A minibinder against an extradiol dioxygenase

The target, an extradiol dioxygenase from Candidimonas nitroreducens, is represented by this sequence: MAILIKHVSLKVGNLERARAFYEEVLGYKHIRTGNSTGLDGDYVVCHMTDGSVDLALEYFGESAEPEAAHSATPGIDHFGMEVEDIEAFLRKIEPWGGKVLIRHSAARVKFKVPGLPTMEIVQAGRWTKPIQAIDMSQA

The starting design is a minibinder of 72 residues: SAGETLDERVERMLRAARRLKRRARRRQARGYPVEYVSVEDNLGDVPAPDAVEFPVDATDEEIERAIREALN

The site centers on the target's strand from R32 to T37, with acidic E16 and D42 nearby and a second patch around H104 and R108. The binder's first strand pairs with this target strand through the backbone of binder residues Y36 and S38. Its first helix lays L20 and A24 against target N35 and points arginines toward D42. Nothing here is measured: every structure and outcome comes from a computational prediction. Each trial is compared with the parent sequence, the best design up to that point.

The first trial combines A24L and E35Q, and the binder is predicted to be looser than the parent sequence. Helix residue A24 sits against target N35, while loop residue E35 rests on target R32 and hydrogen-bonds to the T33 backbone. The variant has no reliable bound arrangement. Leucine may crowd a close fit, or glutamine may forfeit an attraction to R32.

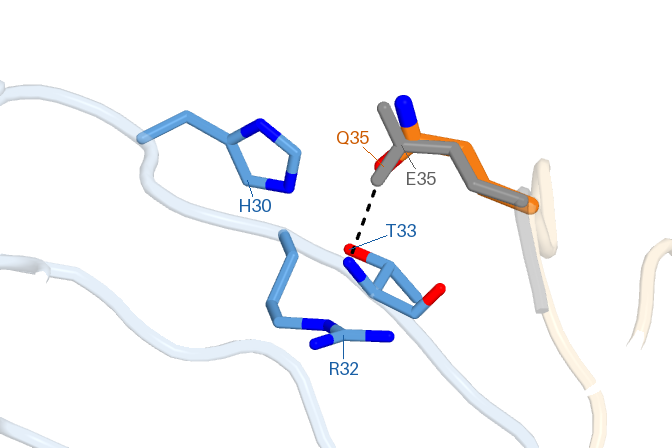
E35Q beside target H30, R32 and T33, with the old side chain gray, the new one orange and target residues blue. Here and below, any dashes link polar atoms that lie close in one sampled model; the text follows the consensus of the predictions, so the two can differ.

With A48P, predicted affinity matches that of the parent sequence. This loop alanine makes a backbone hydrogen bond to target A106, whereas proline, which has no amide hydrogen, only grazes R103 through A106. The bond appears dispensable.

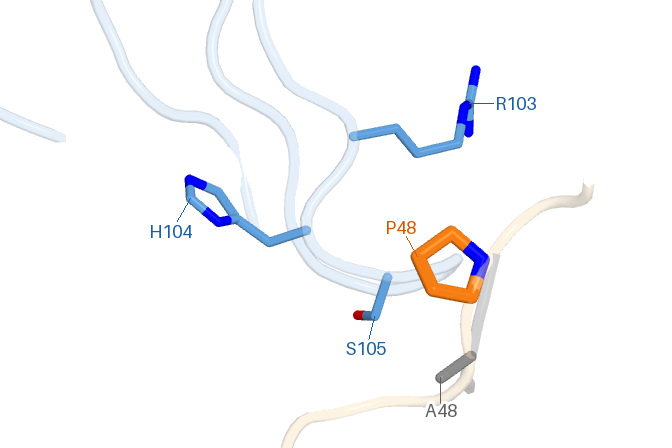
A48P near target R103, H104 and S105.

With R27K and E53Q, the modelled interaction suffers. Helix residue R27 hydrogen-bonds to target N35 and lies on V44, and E53, on the second strand, forms a salt bridge with target R32. Lysine offers less reach and glutamine no charge, so either might matter, but the variant cannot be placed with confidence.

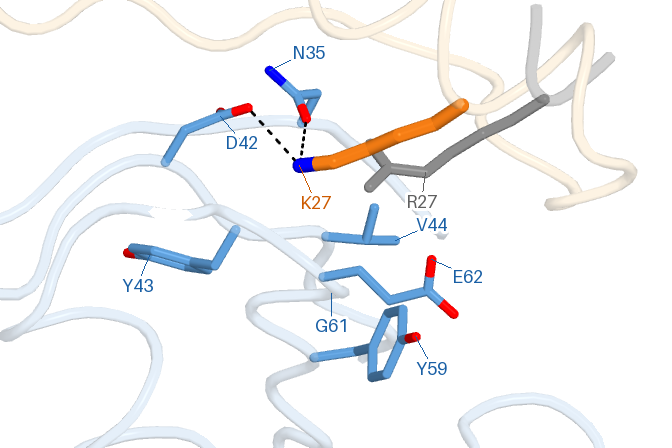
R27K among target N35, D42, V44 and E62.

Pairing A24R with Y36F likely loosens binding. A long, charged side chain replaces the methyl group beside target N35, and the ring covering target R32, T33 and G34 loses its hydroxyl. No dependable complex emerges. Both variants that enlarge position 24 have fared poorly, which hints at limited room, although each carries another substitution.

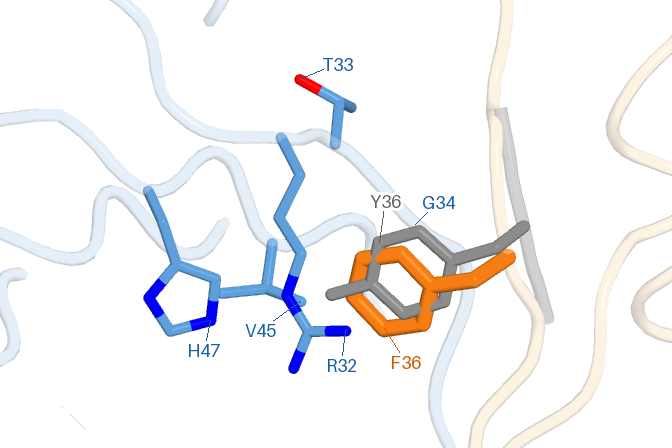
Y36F beside target R32, T33, G34 and H47.

Y32L increases predicted affinity and enters the parent sequence. Tyrosine and leucine at this loop position both lie against target E16, so the contacts do not explain the gain. The smaller aliphatic side chain may simply fit more comfortably against the target's helix.

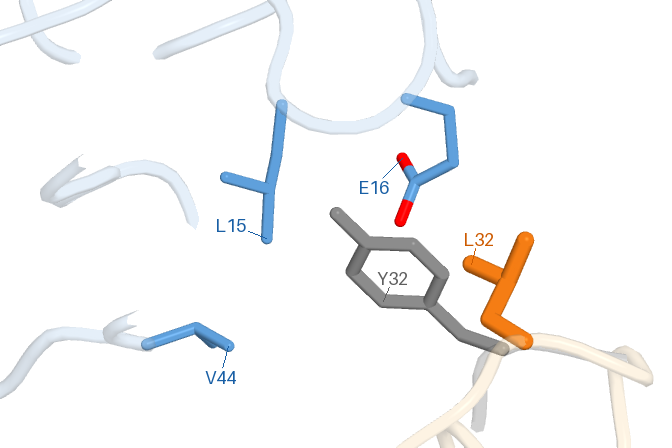
Y32L near target L15, E16 and V44.

With R23K and P49D, the computed interaction is essentially unaffected, and the parent sequence stays. In the helix, lysine preserves arginine's salt bridge and packing with target D42. Loop position 49 is marginal as either residue, just brushing target S105. A backbone hydrogen bond from binder L20 to target N35 disappears without evident net cost.

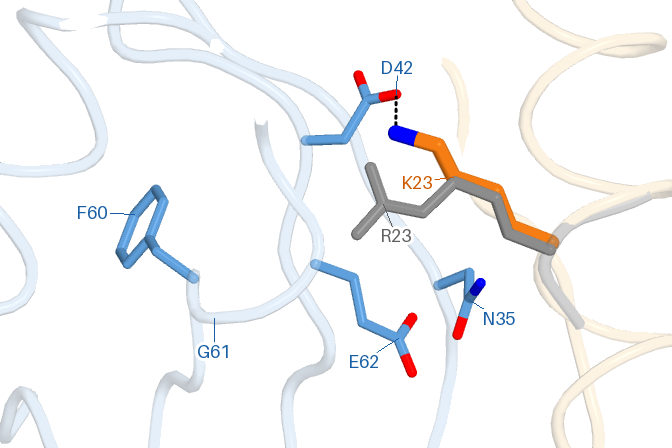
R23K near target N35, D42 and E62.

Y36L is predicted to make the binder far looser. The tyrosine covers target R32, T33 and G34 while its backbone pairs with T33 and N35, and with leucine there is no credible bound arrangement. Because glycine has no side chain, G34 presumably offers a flat surface that a ring covers better than a branched side chain.

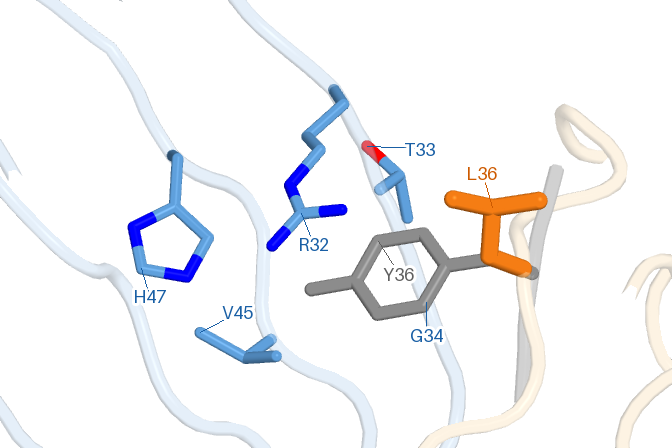
Y36L, laid onto the earlier design's pose, beside target R32, T33, G34 and H47.

R23Q with E35D raises predicted affinity, and both are carried forward. Glutamine still lies against target D42, trading the salt bridge for a hydrogen bond. The shorter aspartate keeps the hydrogen bonds to the target's T33 backbone and now rests on R32, perhaps bringing its charge to a better position. Binder L20 again loses its backbone bond to target N35. The gain belongs to the pair.

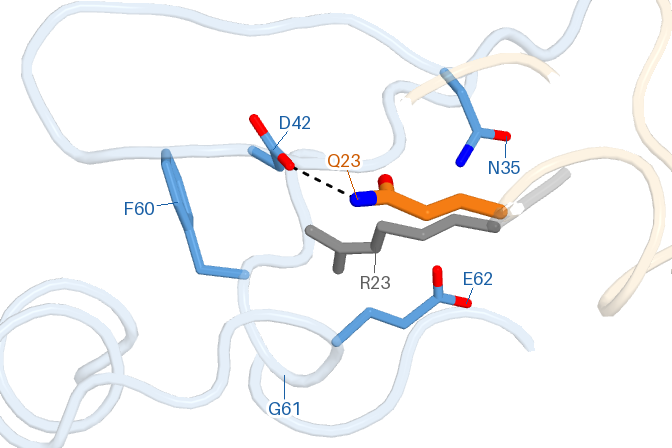
R23Q near target N35, D42 and E62.

With E40Q and P49I, the modelled interaction is little changed, and neither is kept. Strand residue E40 hydrogen-bonds to target H104 and forms a salt bridge with R108. Glutamine hydrogen-bonds to both and to the T37 backbone, which may compensate for the missing charge. Isoleucine at 49, like proline, scarcely reaches the target.

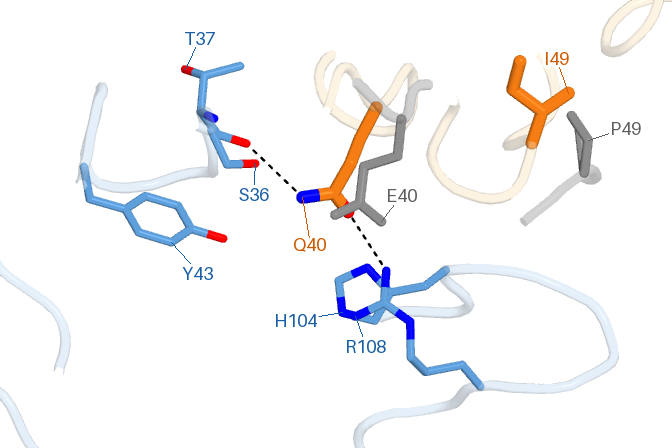
E40Q and P49I, shown with target S36, T37, H104 and R108.

The binder carrying L20K and R27N is likely looser than the parent sequence. L20 packs across target N35, S36, T37 and D42, whereas lysine only skims N35 and S36. Asparagine at 27 still touches target V44 but loses arginine's salt bridges to E16 and E62. The binder shifts: its L32 gains contact with target V44 and Y59, but its R19 and Q23 let go of D42. The helix appears to have lost its anchoring, through either substitution or both.

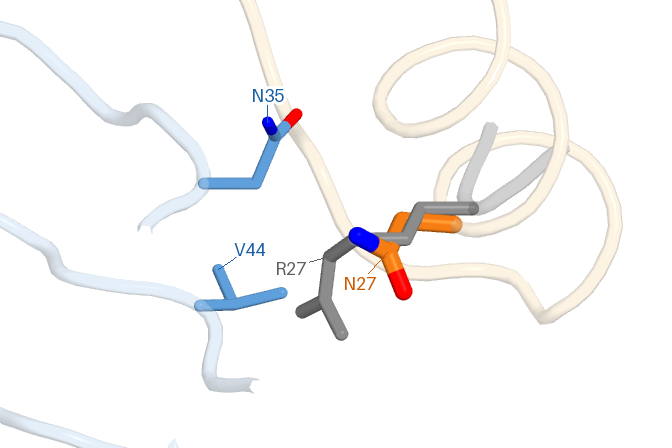
R27N near target N35 and V44, with the old binder laid onto the new pose.

Q23R with A48V decreases predicted affinity. Arginine restores the salt bridge to target D42 and also reaches S63 and the E62 backbone. Valine keeps the backbone bond to target A106 and adds contact with S105. These richer contacts do not account for the decline. Glutamine outranks arginine at 23 in both comparisons, but each time another position also changes.

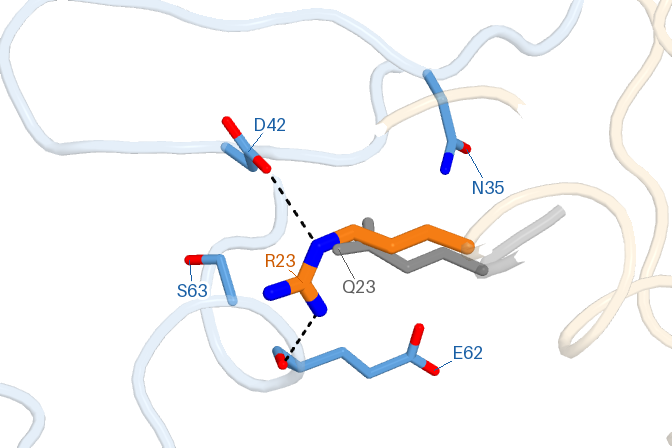
Q23R near target N35, D42, E62 and S63.

With V34A and D50A, the computed interaction benefits, and both join the parent sequence. Loop position 34 gives up its packing on target G34, and position 50, on the second strand, loses contact with target S105 and a salt bridge to R126. Both alanines barely meet the target. Elsewhere, binder P33 settles against target R19 and T33, and binder Y36 gains a hydrogen bond to target H47, while binder R27 no longer packs against E62. Trimming side chains may let their neighbors seat better, though neither substitution is tested alone.

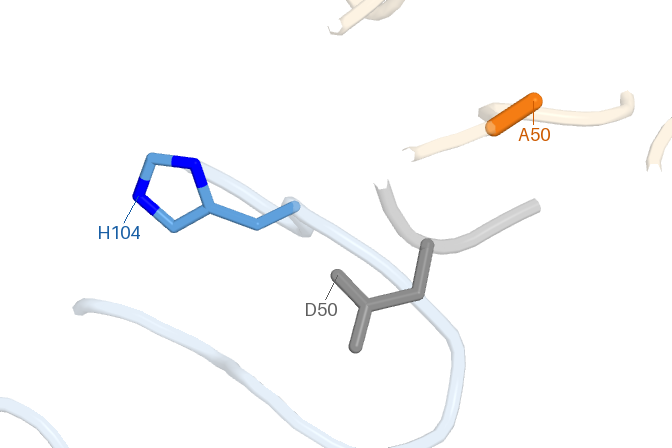
D50A near target H104, with the old binder laid onto the new pose.

Y36F alone leaves the binder likely on par with the parent sequence, which keeps its tyrosine. Phenylalanine preserves the backbone pairing and the cover over target R32 to G34, and it leans on H47 in place of hydrogen-bonding to it. Set beside Y36L, this suggests that the ring matters much more than the hydroxyl. It also casts suspicion on A24R in the earlier pairing, although the parent sequence has since changed.

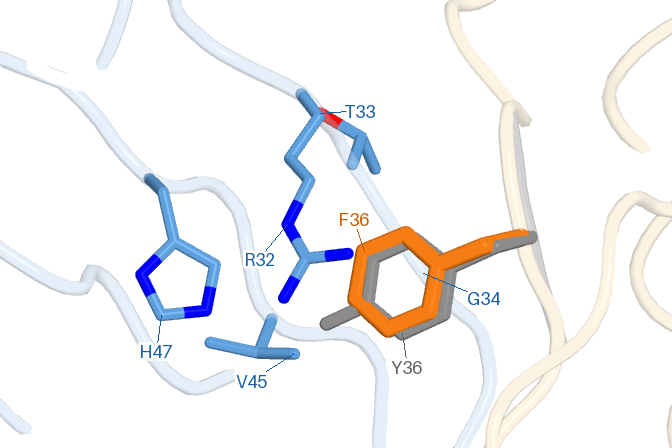
Y36F beside target R32, T33, G34 and H47.

E40Q with V56P lowers predicted affinity. Glutamine replaces the salt bridge to target R108 with hydrogen bonds to S36, Y43, H104, R108 and the T37 backbone. Loop position 56 has no lasting target contact as either residue. Since E40Q was tolerated in another pairing, proline may be disturbing the binder's own conformation, but the contacts cannot establish that.

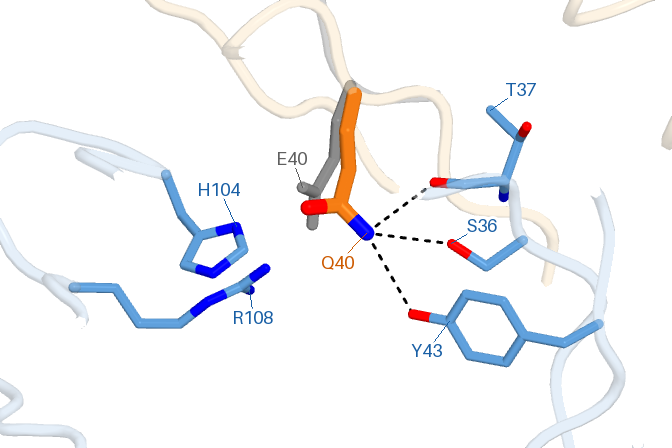
E40Q among target S36, T37, Y43, H104 and R108.

V37I leaves the modelled interaction effectively unaffected and is not adopted. Although it lies in the pairing strand, this position only grazes target N35 as either residue, so the added carbon seems to find nothing useful to cover.

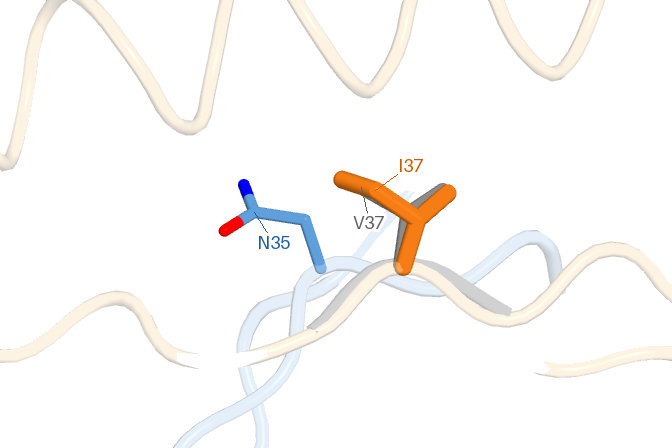
V37I near target N35.

With E40Q and N42P, binding is expected to be about level with the parent sequence, which again stands. Glutamine hydrogen-bonds to target S36, Y43, H104 and the T37 backbone but no longer engages R108. In the following loop, proline gives up asparagine's hydrogen bond to target H104 and rests on L39, which binder L43 ceases to touch. The gains and losses may roughly cancel.

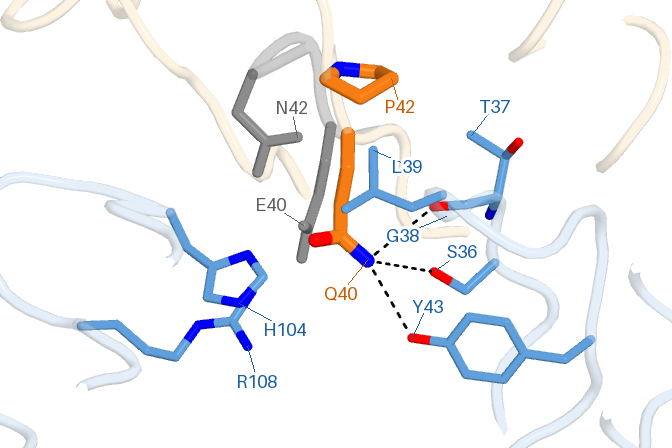
E40Q and N42P, shown with target S36, T37, L39, Y43, H104 and R108.

The best design overall carries R23Q, Y32L, V34A, E35D and D50A. It is predicted to bind far better than the starting design, with a confidently modelled interface: SAGETLDERVERMLRAARRLKRQARRRQARGLPADYVSVEDNLGDVPAPAAVEFPVDATDEEIERAIREALN

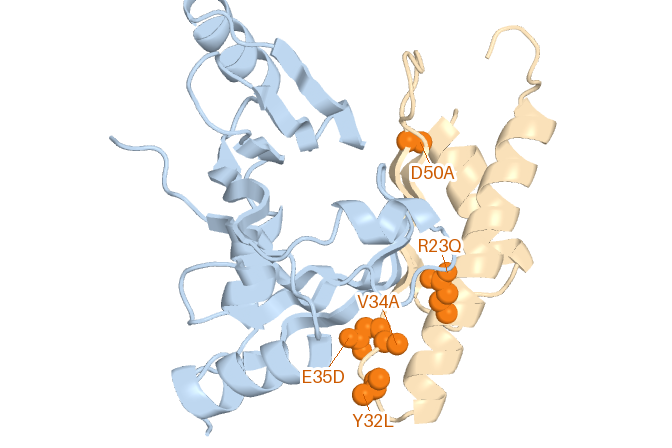
The final complex, with the target pale blue, the binder pale orange and the side chains that differ from the start as orange spheres.

The predictions favor a binder that pairs its backbone with target T33, N35 and T37 through positions 35, 36 and 38, and lays an aromatic ring from position 36 over target R32 to G34. Tyrosine or phenylalanine serves there, while leucine is strongly disfavored. Leucine is, however, preferred to tyrosine at binder position 32, against target E16.

On the evidence of paired substitutions, the helix does best with leucine at 20 and alanine at 24 against target N35, glutamine at 23 beside D42, and arginine at 27 reaching E16 and V44. Binder R19 supplies a salt bridge to D42. The favored design also has acidic residues at 35 and 53 facing target R32, alanines at 34 and 50, and a polar side chain at 40 toward target H104 and R108, where glutamate stays but its charge appears optional. Binder positions 37, 48 and 49 offer little leverage.

Besides losing the ring at 36, the changes to treat warily are bulk at 24, lysine at 20, shorter side chains at 27, loss of charge at 35 or 53, and proline at 56, though none of these is tested alone. Extra salt bridges are no guarantee of better predicted binding, since two of the three improvements give one up.